Interviewer: How does a small helical protein hold a surface that is greasy in the middle and charged around it? The target is a helix-turn-helix transcriptional regulator from Alphaproteobacteria, a member of a family best known for binding DNA. Its site mixes leucine, valine and phenylalanine side chains with arginines, lysines and acids, so a binder has to bury nonpolar surface without stranding a charge. Here are the two chains.

Target sequence: MGDVTELMERFGGLVARHRKRMGMTQVALSEACGISVDMIVRIEGGGTGVRFPNIQHLADALQVDPAELFTSEVPSGKLARSSLNQLTTRLAALSDAELHLVSQLIDVALKFRR
Starting binder sequence: SDKEELIEEMERLAERVYDAMWAIVEKSPKNPEQRKRLRDVFFDVFALIFLLLSLFRRRAREARERQ

Backbone model:
Amino acid sequence: MGDVTELMERFGGLVARHRKRMGMTQVALSEACGISVDMIVRIEGGGTGVRFPNIQHLADALQVDPAELFTSEVPSGKLARSSLNQLTTRLAALSDAELHLVSQLIDVALKFRR
Amino acid sequence: SDKEELIEEMERLAERVYDAMWAIVEKSPKNPEQRKRLRDVFFDVFALIFLLLSLFRRRAREARERQ
Repeated sequence: MGDVTELMERFGGLVARHRKRMGMTQVALSEACGISVDMIVRIEGGGTGVRFPNIQHLADALQVDPAELFTSEVPSGKLARSSLNQLTTRLAALSDAELHLVSQLIDVALKFRR
Repeated sequence: SDKEELIEEMERLAERVYDAMWAIVEKSPKNPEQRKRLRDVFFDVFALIFLLLSLFRRRAREARERQ
């Protein structure tokens, strides 16, 4: 199947891993993030995608940065170089206005490091 | 405040990018290797976007506390 199933399975596995690390049941996670327990079960099993606002709700409940729901290895301030090349290709699919705002995000974040 | 409004704009843009990237992944490449690469790019992009958002939120909070 050439659909998004592998995406959903990978994301759900990361959610389940963080939940188990916290010692939470699926019901407890449901209550902490405001997502129904049926939906938590589907998300962890890779049966559905997650809407963007619920990513932050999950991260808050799991006490992780949302980035940790997209990588099992939190970057040590760097991305693999091959992944960076692929990122550049995918960013090229954005509109010019969207790409400009992403660029401004990066610029402002770099200034805030000082 | 201006910083809070900027963060809200960044969040709206991040959501639009998320929806667009999801649509691109749904147009799966025929080649399984290319499909794996697309999936990896999706996760790398959003790990970066969320790290940037976290940095902005942290710095905005710290600036407010210093005042």

Designer: Everything I say about structure or binding is computed; no experiment has yet tested any of it. The binder is a 67-residue minibinder that meets the target with two helices. On helix 1, binder Tyr18 and Trp22 lie against target residues such as Phe52 and Leu7. On helix 2, binder Phe43 and Phe50 reach target Phe70, while binder Arg39 and Asp40 pair with target Glu6 and Arg10. This is the first template, and each design is compared with the best one so far.

Interviewer: Start with Y18F together with R37N. What do those two residues do beforehand?

Designer: Binder Tyr18, on helix 1, hydrogen-bonds to the backbone of target Val50 and lies against target Phe52 and Ile55. Binder Arg37, on helix 2, has no lasting contact with the target. With both replacements, predicted affinity falls sharply and the template stays. The model no longer places the binder with confidence, so there are no new contacts to read. Phenylalanine keeps the ring but lacks the hydroxyl, so the lost hydrogen bond is a plausible cause, though the pair isn't separated.

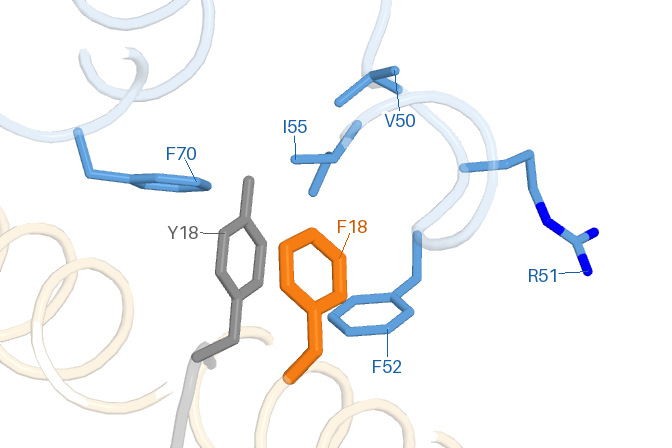
Y18F near target Val50, Phe52 and Ile55, with the old side chain in gray, the new one in orange and the target's residues in blue. Each close-up shows one of several predicted models, with close polar atoms joined by dashes; only those that persist from model to model count as bonds in the text.

Interviewer: Next is a single replacement on helix 2, F42D. What is at stake there?

Designer: Binder Phe42 rests on target Leu7, one nonpolar side chain against another. Computed binding goes down by a large margin, and the template is unchanged. Again no reliable placement emerges. The likely reason is that a charged aspartate is a poor partner for a leucine.

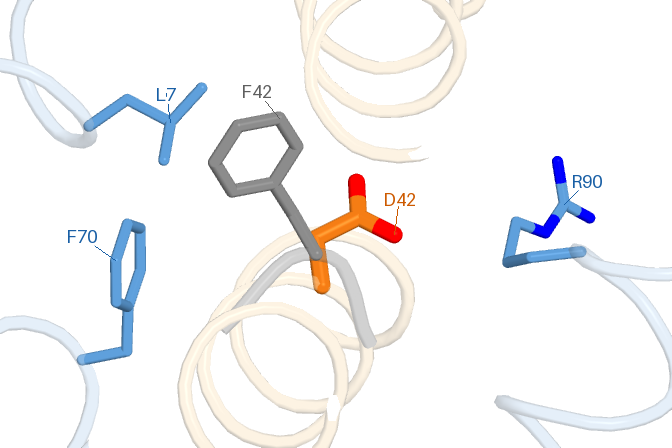
F42D near target Leu7, Phe70 and Arg90, with the variant laid onto the earlier design's pose.

Interviewer: I24R puts a charge on helix 1. Does the isoleucine have a job?

Designer: Not one that shows: binder Ile24 has no steady target contact. The replacement is predicted to bind more tightly, a plain gain, and it becomes the template. Arg24 forms a salt bridge with target Glu98, hydrogen-bonds to the backbone of target Ala93, and touches target Leu94 and Ser95. The binder also shifts, bringing its Leu6 against target Val108, Lys111 and Phe112. A positive charge meeting an acid probably accounts for part of the gain.

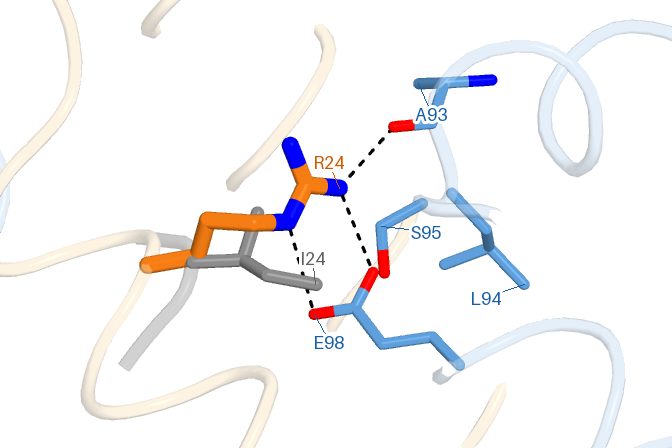
I24R near target Ala93, Leu94, Ser95 and Glu98, with the old binder laid onto the new pose.

Interviewer: Then I7V and M10F, both on helix 1. What do they replace?

Designer: Binder Ile7 sits against target Phe112, and binder Met10 against target Val108 and Ala109. Predicted affinity holds about level, so neither replacement is carried forward. Val7 keeps Phe112, and Phe10 touches target Leu105 and Val108. On helix 2, binder Val41 loses target Leu94. Nonpolar groups replace nonpolar groups, which may be why so little changes.

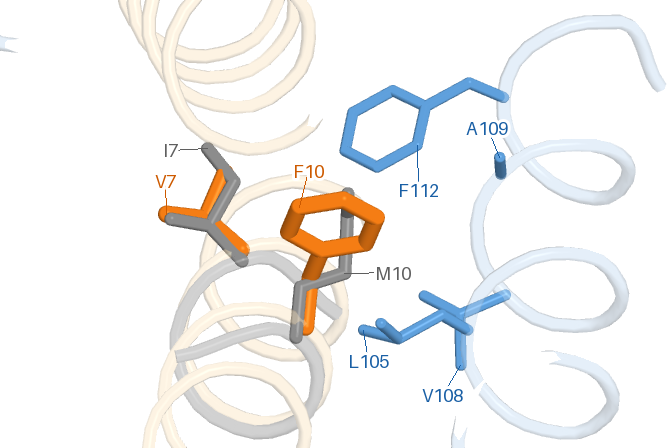
I7V and M10F near target Leu105, Val108, Ala109 and Phe112.

Interviewer: F50L also trades one nonpolar side chain for another. How much does Phe50 touch?

Designer: A great deal. From helix 2 it reaches target Phe52, Ile55, Pro66, Ala67 and Phe70. The leucine version is expected to hurt badly, and the template stays. The model finds no dependable arrangement for it. Leucine is smaller and has no aromatic ring, so it probably can't fill the same space among those five residues.

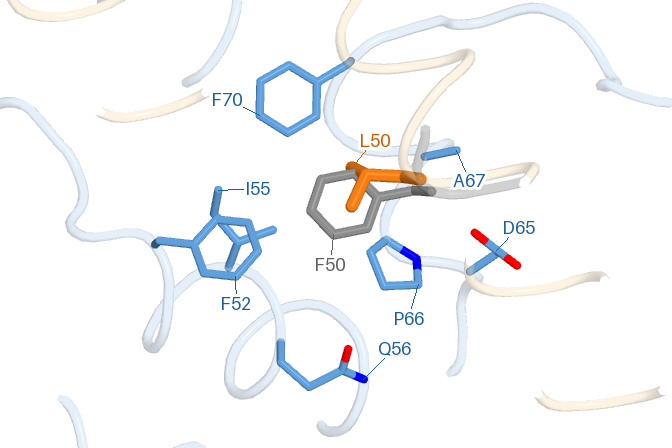
F50L near target Phe52, Ile55, Pro66, Ala67 and Phe70.

Interviewer: Now three at once: L6R, E15Q and F43R.

Designer: On helix 1, binder Leu6 covers target Val108, Lys111 and Phe112, and binder Glu15 lies against target Phe52. On helix 2, binder Phe43 is surrounded by target Leu7, Arg10, Phe11 and Phe70. The trio is predicted to bind much more weakly and is dropped. Its placement can't be trusted, so the contacts are unknown. Two of the new arginines would sit near target Lys111 and Arg10, where like charges may repel, but the three effects can't be told apart.

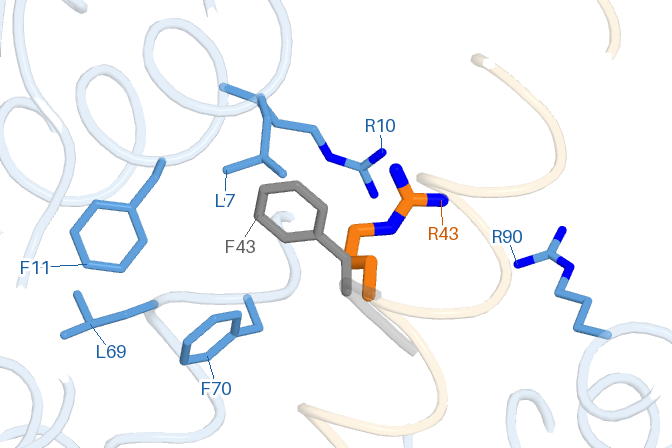
F43R near target Leu7, Arg10, Phe11 and Phe70, with the variant laid onto the earlier design's pose.

Interviewer: What about E26G with F56W?

Designer: Binder Glu26, late in helix 1, touches target Val4. Binder Phe56, toward the end of helix 2, touches target Ala109 and Phe112. Computed binding drops steeply with the pair, and the template is kept. No firm pose remains to examine. The larger tryptophan may not fit where phenylalanine did, but the glycine could equally be responsible.

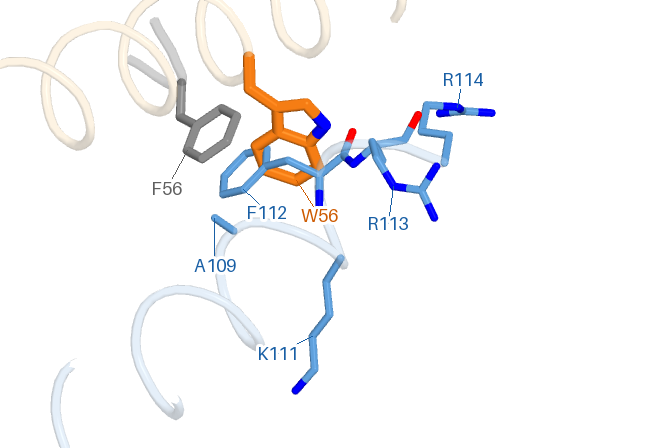
F56W near target Ala109 and Phe112, with the variant laid onto the earlier design's pose.

Interviewer: E26R tests that first position by itself. Does reversing the charge matter?

Designer: The starting point is the same: binder Glu26 against target Val4. Predicted affinity falls, though less drastically than in the previous design, and glutamate stays. Arg26 still touches Val4, and binder Val45 picks up target Leu94. The contacts don't explain the loss.

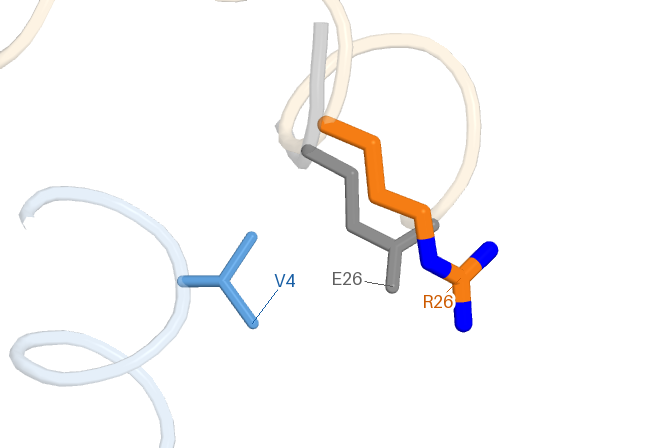
E26R near target Val4.

Interviewer: S28V and F43L come next, one in the loop and one on helix 2.

Designer: Binder Ser28 only grazes target Asp3. Binder Phe43 has the fuller set: target Leu7, Arg10, Phe11 and Phe70. Together the replacements are expected to hurt severely, so the template stands. The model can't settle on a position for this binder. Leucine is nonpolar but smaller and not aromatic, which may leave the Phe43 site underfilled; the valine's share is unknown.

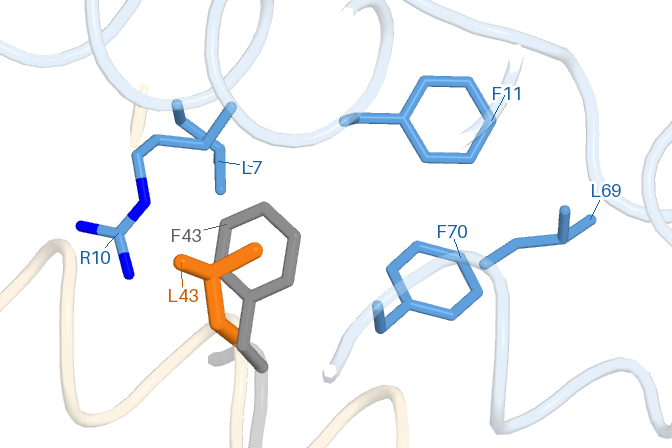
F43L near target Leu7, Arg10, Phe11 and Phe70.

Interviewer: R24N revisits the arginine adopted earlier. What would asparagine have to replace?

Designer: The salt bridge with target Glu98, the hydrogen bond to the backbone of Ala93, and contact with Leu94 and Ser95. The asparagine version is predicted to bind more weakly, a clear loss, and Arg24 remains. Asn24 makes no steady target contact, and binder Phe46 also loses target Phe52. Asparagine is shorter and uncharged, so it probably can't stand in for arginine beside Glu98.

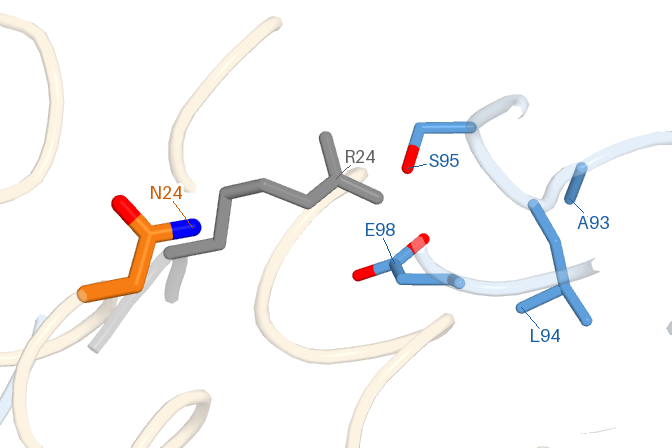
R24N near target Ala93, Leu94, Ser95 and Glu98.

Interviewer: F43N changes Phe43 alone. Is that a cleaner test?

Designer: Yes, because nothing else moves with it. The phenylalanine still lies among target Leu7, Arg10, Phe11 and Phe70. With asparagine, computed binding goes down heavily, and the template is untouched. No trustworthy pose results. A small polar side chain is likely a poor substitute for an aromatic one beside Leu7, Phe11 and Phe70.

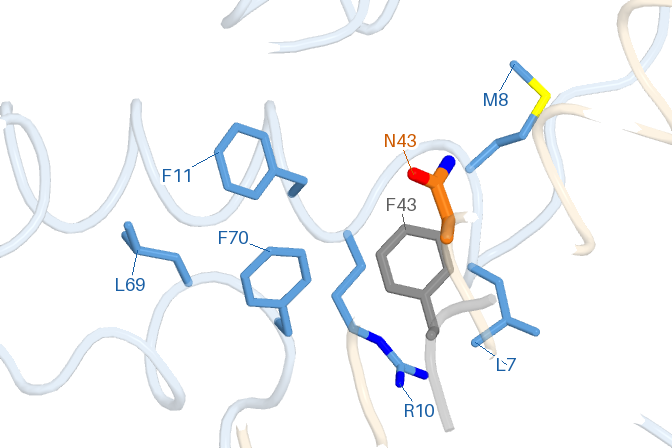
F43N near target Leu7, Arg10, Phe11 and Phe70.

Interviewer: M10Q, V17T and F42D arrive together. What do they displace?

Designer: On helix 1, binder Met10 touches target Val108 and Ala109, and binder Val17 touches target Leu101 and Val102. On helix 2, binder Phe42 now meets target Phe70 as well as Leu7. Predicted affinity falls plainly, and none of the three is kept. The binder shifts: Gln10 hydrogen-bonds to target His100 and Ser103, Asp42 forms a salt bridge with target Arg113, and Thr17 has only marginal contact. Binder Lys3 and Ile7 lose target Phe112, and Leu6 loses Lys111. The new polar contacts may not repay the nonpolar ones given up, but no single replacement can be blamed.

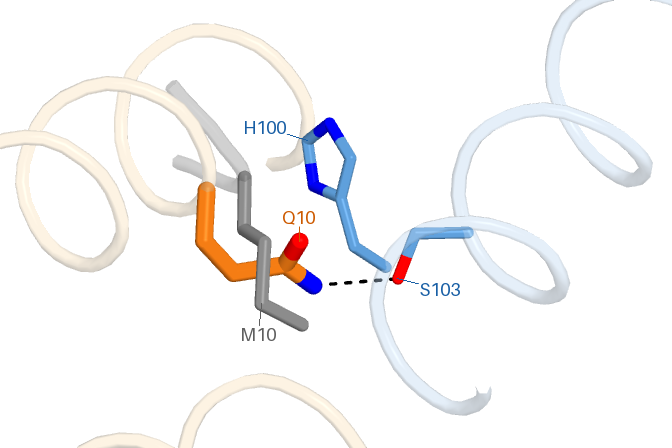
M10Q near target His100 and Ser103, with the old binder laid onto the new pose.

Interviewer: D40Y and S54K both fall on helix 2. What are the original roles?

Designer: Binder Asp40 forms a salt bridge with target Arg10, and binder Ser54 hydrogen-bonds to target Asp65. The double replacement is expected to hurt a great deal, and the template holds. Its pose is too uncertain to interpret. Tyrosine carries no negative charge to offer Arg10, which may contribute, but the lysine's effect isn't isolated.

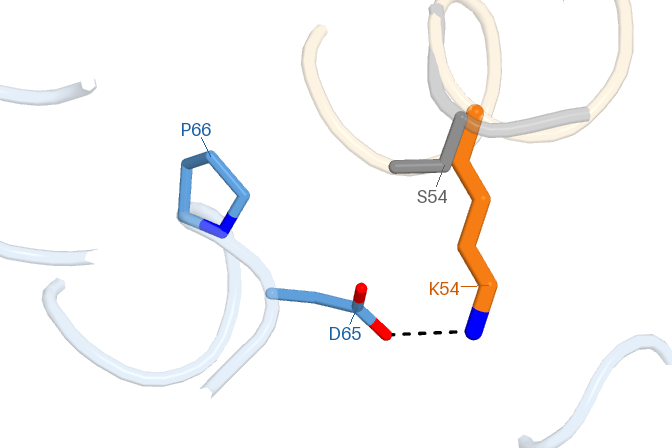
S54K near target Asp65 and Pro66.

Interviewer: V17L and V41A enlarge one side chain and trim another. What do the valines touch?

Designer: Binder Val17, on helix 1, touches target Leu101 and Val102. Binder Val41, on helix 2, touches target Arg90 and Leu94. The pair is predicted to bind more tightly, a plain improvement, and both replacements enter the template. Leu17 meets target Glu98 and Leu101, while Ala41 keeps only Arg90. Elsewhere, binder Tyr18 gains target Phe70 and binder Leu51 gains Pro75. The change in side-chain sizes may let the helices settle better, but the credit can't be divided.

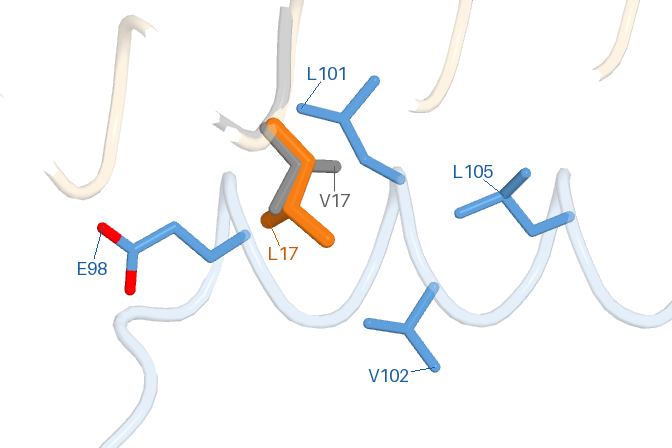
V17L near target Glu98, Leu101 and Val102.

Interviewer: D40I, D44P and F56D all land on helix 2. What are they replacing?

Designer: Two charge pairs and a ring. Binder Asp40 pairs with target Arg10, binder Asp44 pairs with target Arg90, and binder Phe56 lies against target Ala109 and Phe112. Computed binding collapses, and the template stays as it is. No usable pose comes back. Neither isoleucine nor proline can supply the lost negative charge, a likely factor, though the three aren't tested separately.

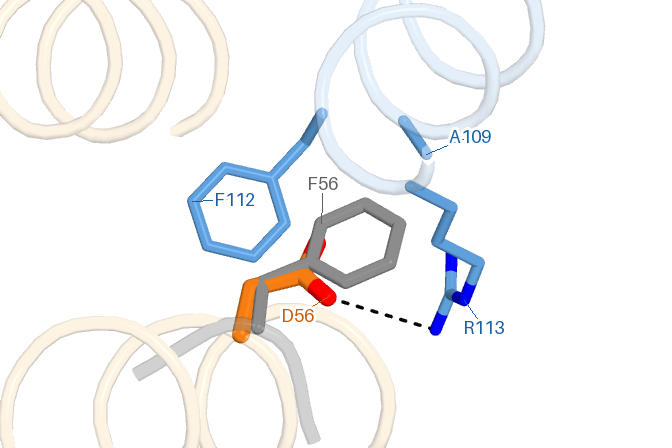
F56D near target Ala109, Phe112 and Arg113.

Interviewer: Next, M10F returns, now with R39I and L55R. What does Arg39 do?

Designer: It sits on helix 2 against target Glu6 and Leu7, with a salt bridge to Glu6, but its charge is also close to target Arg10. Binder Met10 touches target Leu105 and Val108, and binder Leu55 has no steady contact. Predicted affinity rises by a large step, and all three become part of the template. Ile39 still touches Glu6 and Leu7, Phe10 keeps Met10's partners, and Arg55 touches nothing lasting. Binder Arg35 loses target Asp3. Removing the like charge near Arg10 may help, but the trio shares the credit.

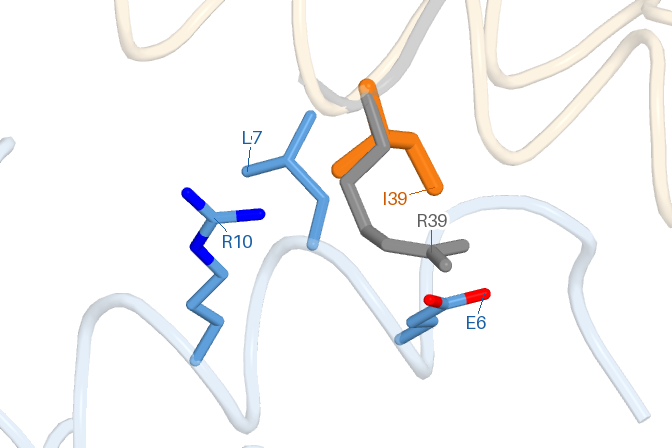
R39I near target Glu6, Leu7 and Arg10.

Interviewer: I39R puts the arginine back, alongside E9D and F10I. What are the current contacts?

Designer: Binder Ile39 lies on target Glu6 and Leu7, Glu9 on target Val108, and Phe10 on target Leu105 and Val108. The three together are predicted to bind more weakly, a plain drop, so the template keeps its residues. Asp9 and Ile10 hold the same partners. Arg39 regains its salt bridge with Glu6 and again sits near Arg10. Binder Leu17 gains target Val102, while binder Trp22 loses Val4. The returning like charge is a possible cause, as is the smaller side chain at position 10.

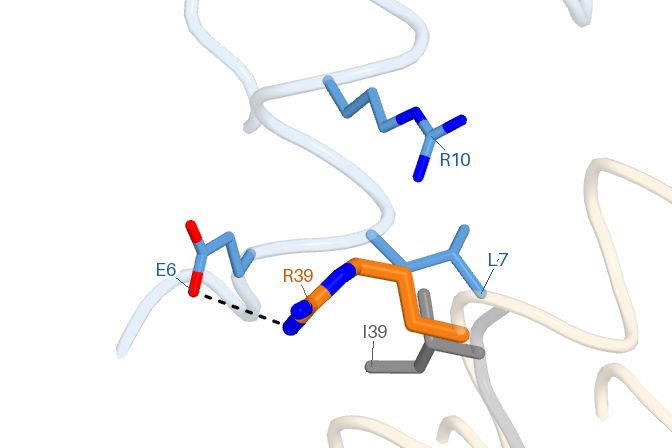
I39R near target Glu6, Leu7 and Arg10.

Interviewer: And L6H, F10L and E15T, all on helix 1?

Designer: Binder Leu6 covers target Val108, Lys111 and Phe112; Phe10 covers Leu105 and Val108; Glu15 rests on Phe52. This combination is expected to hurt, clearly but not drastically, and it isn't adopted. All three new residues touch the same partners as the old ones, so the contacts don't explain the fall.

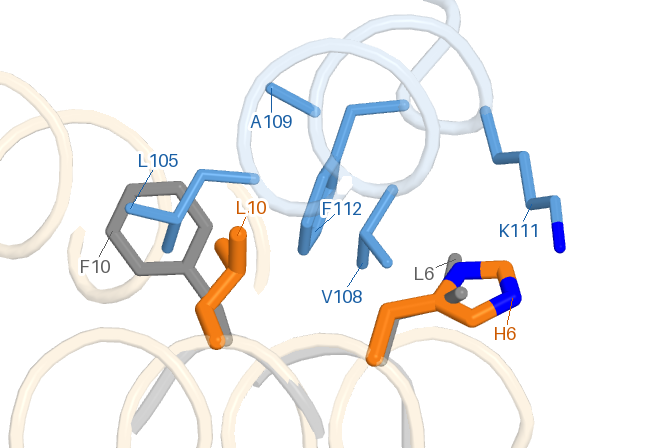
L6H and F10L near target Leu105, Val108, Lys111 and Phe112.

Interviewer: So which design stands best?

Designer: The one carrying I24R, V17L, V41A, M10F, R39I and L55R. It is predicted to bind far more tightly than the starting binder.

Final binder sequence: SDKEELIEEFERLAERLYDAMWARVEKSPKNPEQRKRLIDAFFDVFALIFLLLSRFRRRAREARERQ

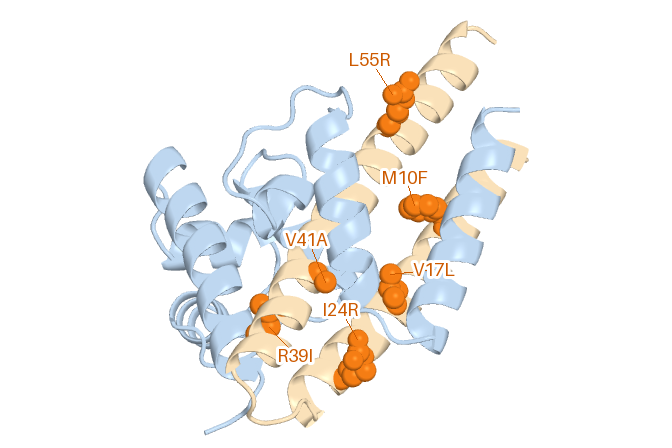
The whole final complex, with the target in pale blue, the binder in pale orange, and side chains that differ from the start as orange spheres.

Interviewer: What does this target want from a binder?

Designer: The predictions favor large aromatic side chains on helix 2. Phe50 and Phe43 have the firmest support: a single replacement at either one is very costly, and every substitute tried at 43 goes with a large loss. Phe42 should also stay nonpolar, since aspartate fails alone and also does poorly in a combination where it finds a salt bridge.

On helix 1, position 24 wants arginine, to pair with target Glu98; both isoleucine and asparagine leave that partner unused. Position 26 favors glutamate over arginine, for reasons the contacts don't show. Tyr18 looks worth keeping for its hydrogen bond to target Val50, though its only test includes another replacement.

Other lessons are more tentative. Leucine at 17 with alanine at 41 is favored as a pair. Phenylalanine at 10 and isoleucine at 39 belong to the best combination, and designs that replace them do worse, but always with other changes alongside. Asp40 and Asp44 seem suited to target Arg10 and Arg90, and Phe56 to target Phe112, again without isolated tests.

What to avoid is polar or undersized side chains where the binder's phenylalanines meet the target's nonpolar residues, and probably added positive charge near target Arg10. A new polar contact isn't enough by itself: the predictions favor one that leaves the nonpolar contacts in place.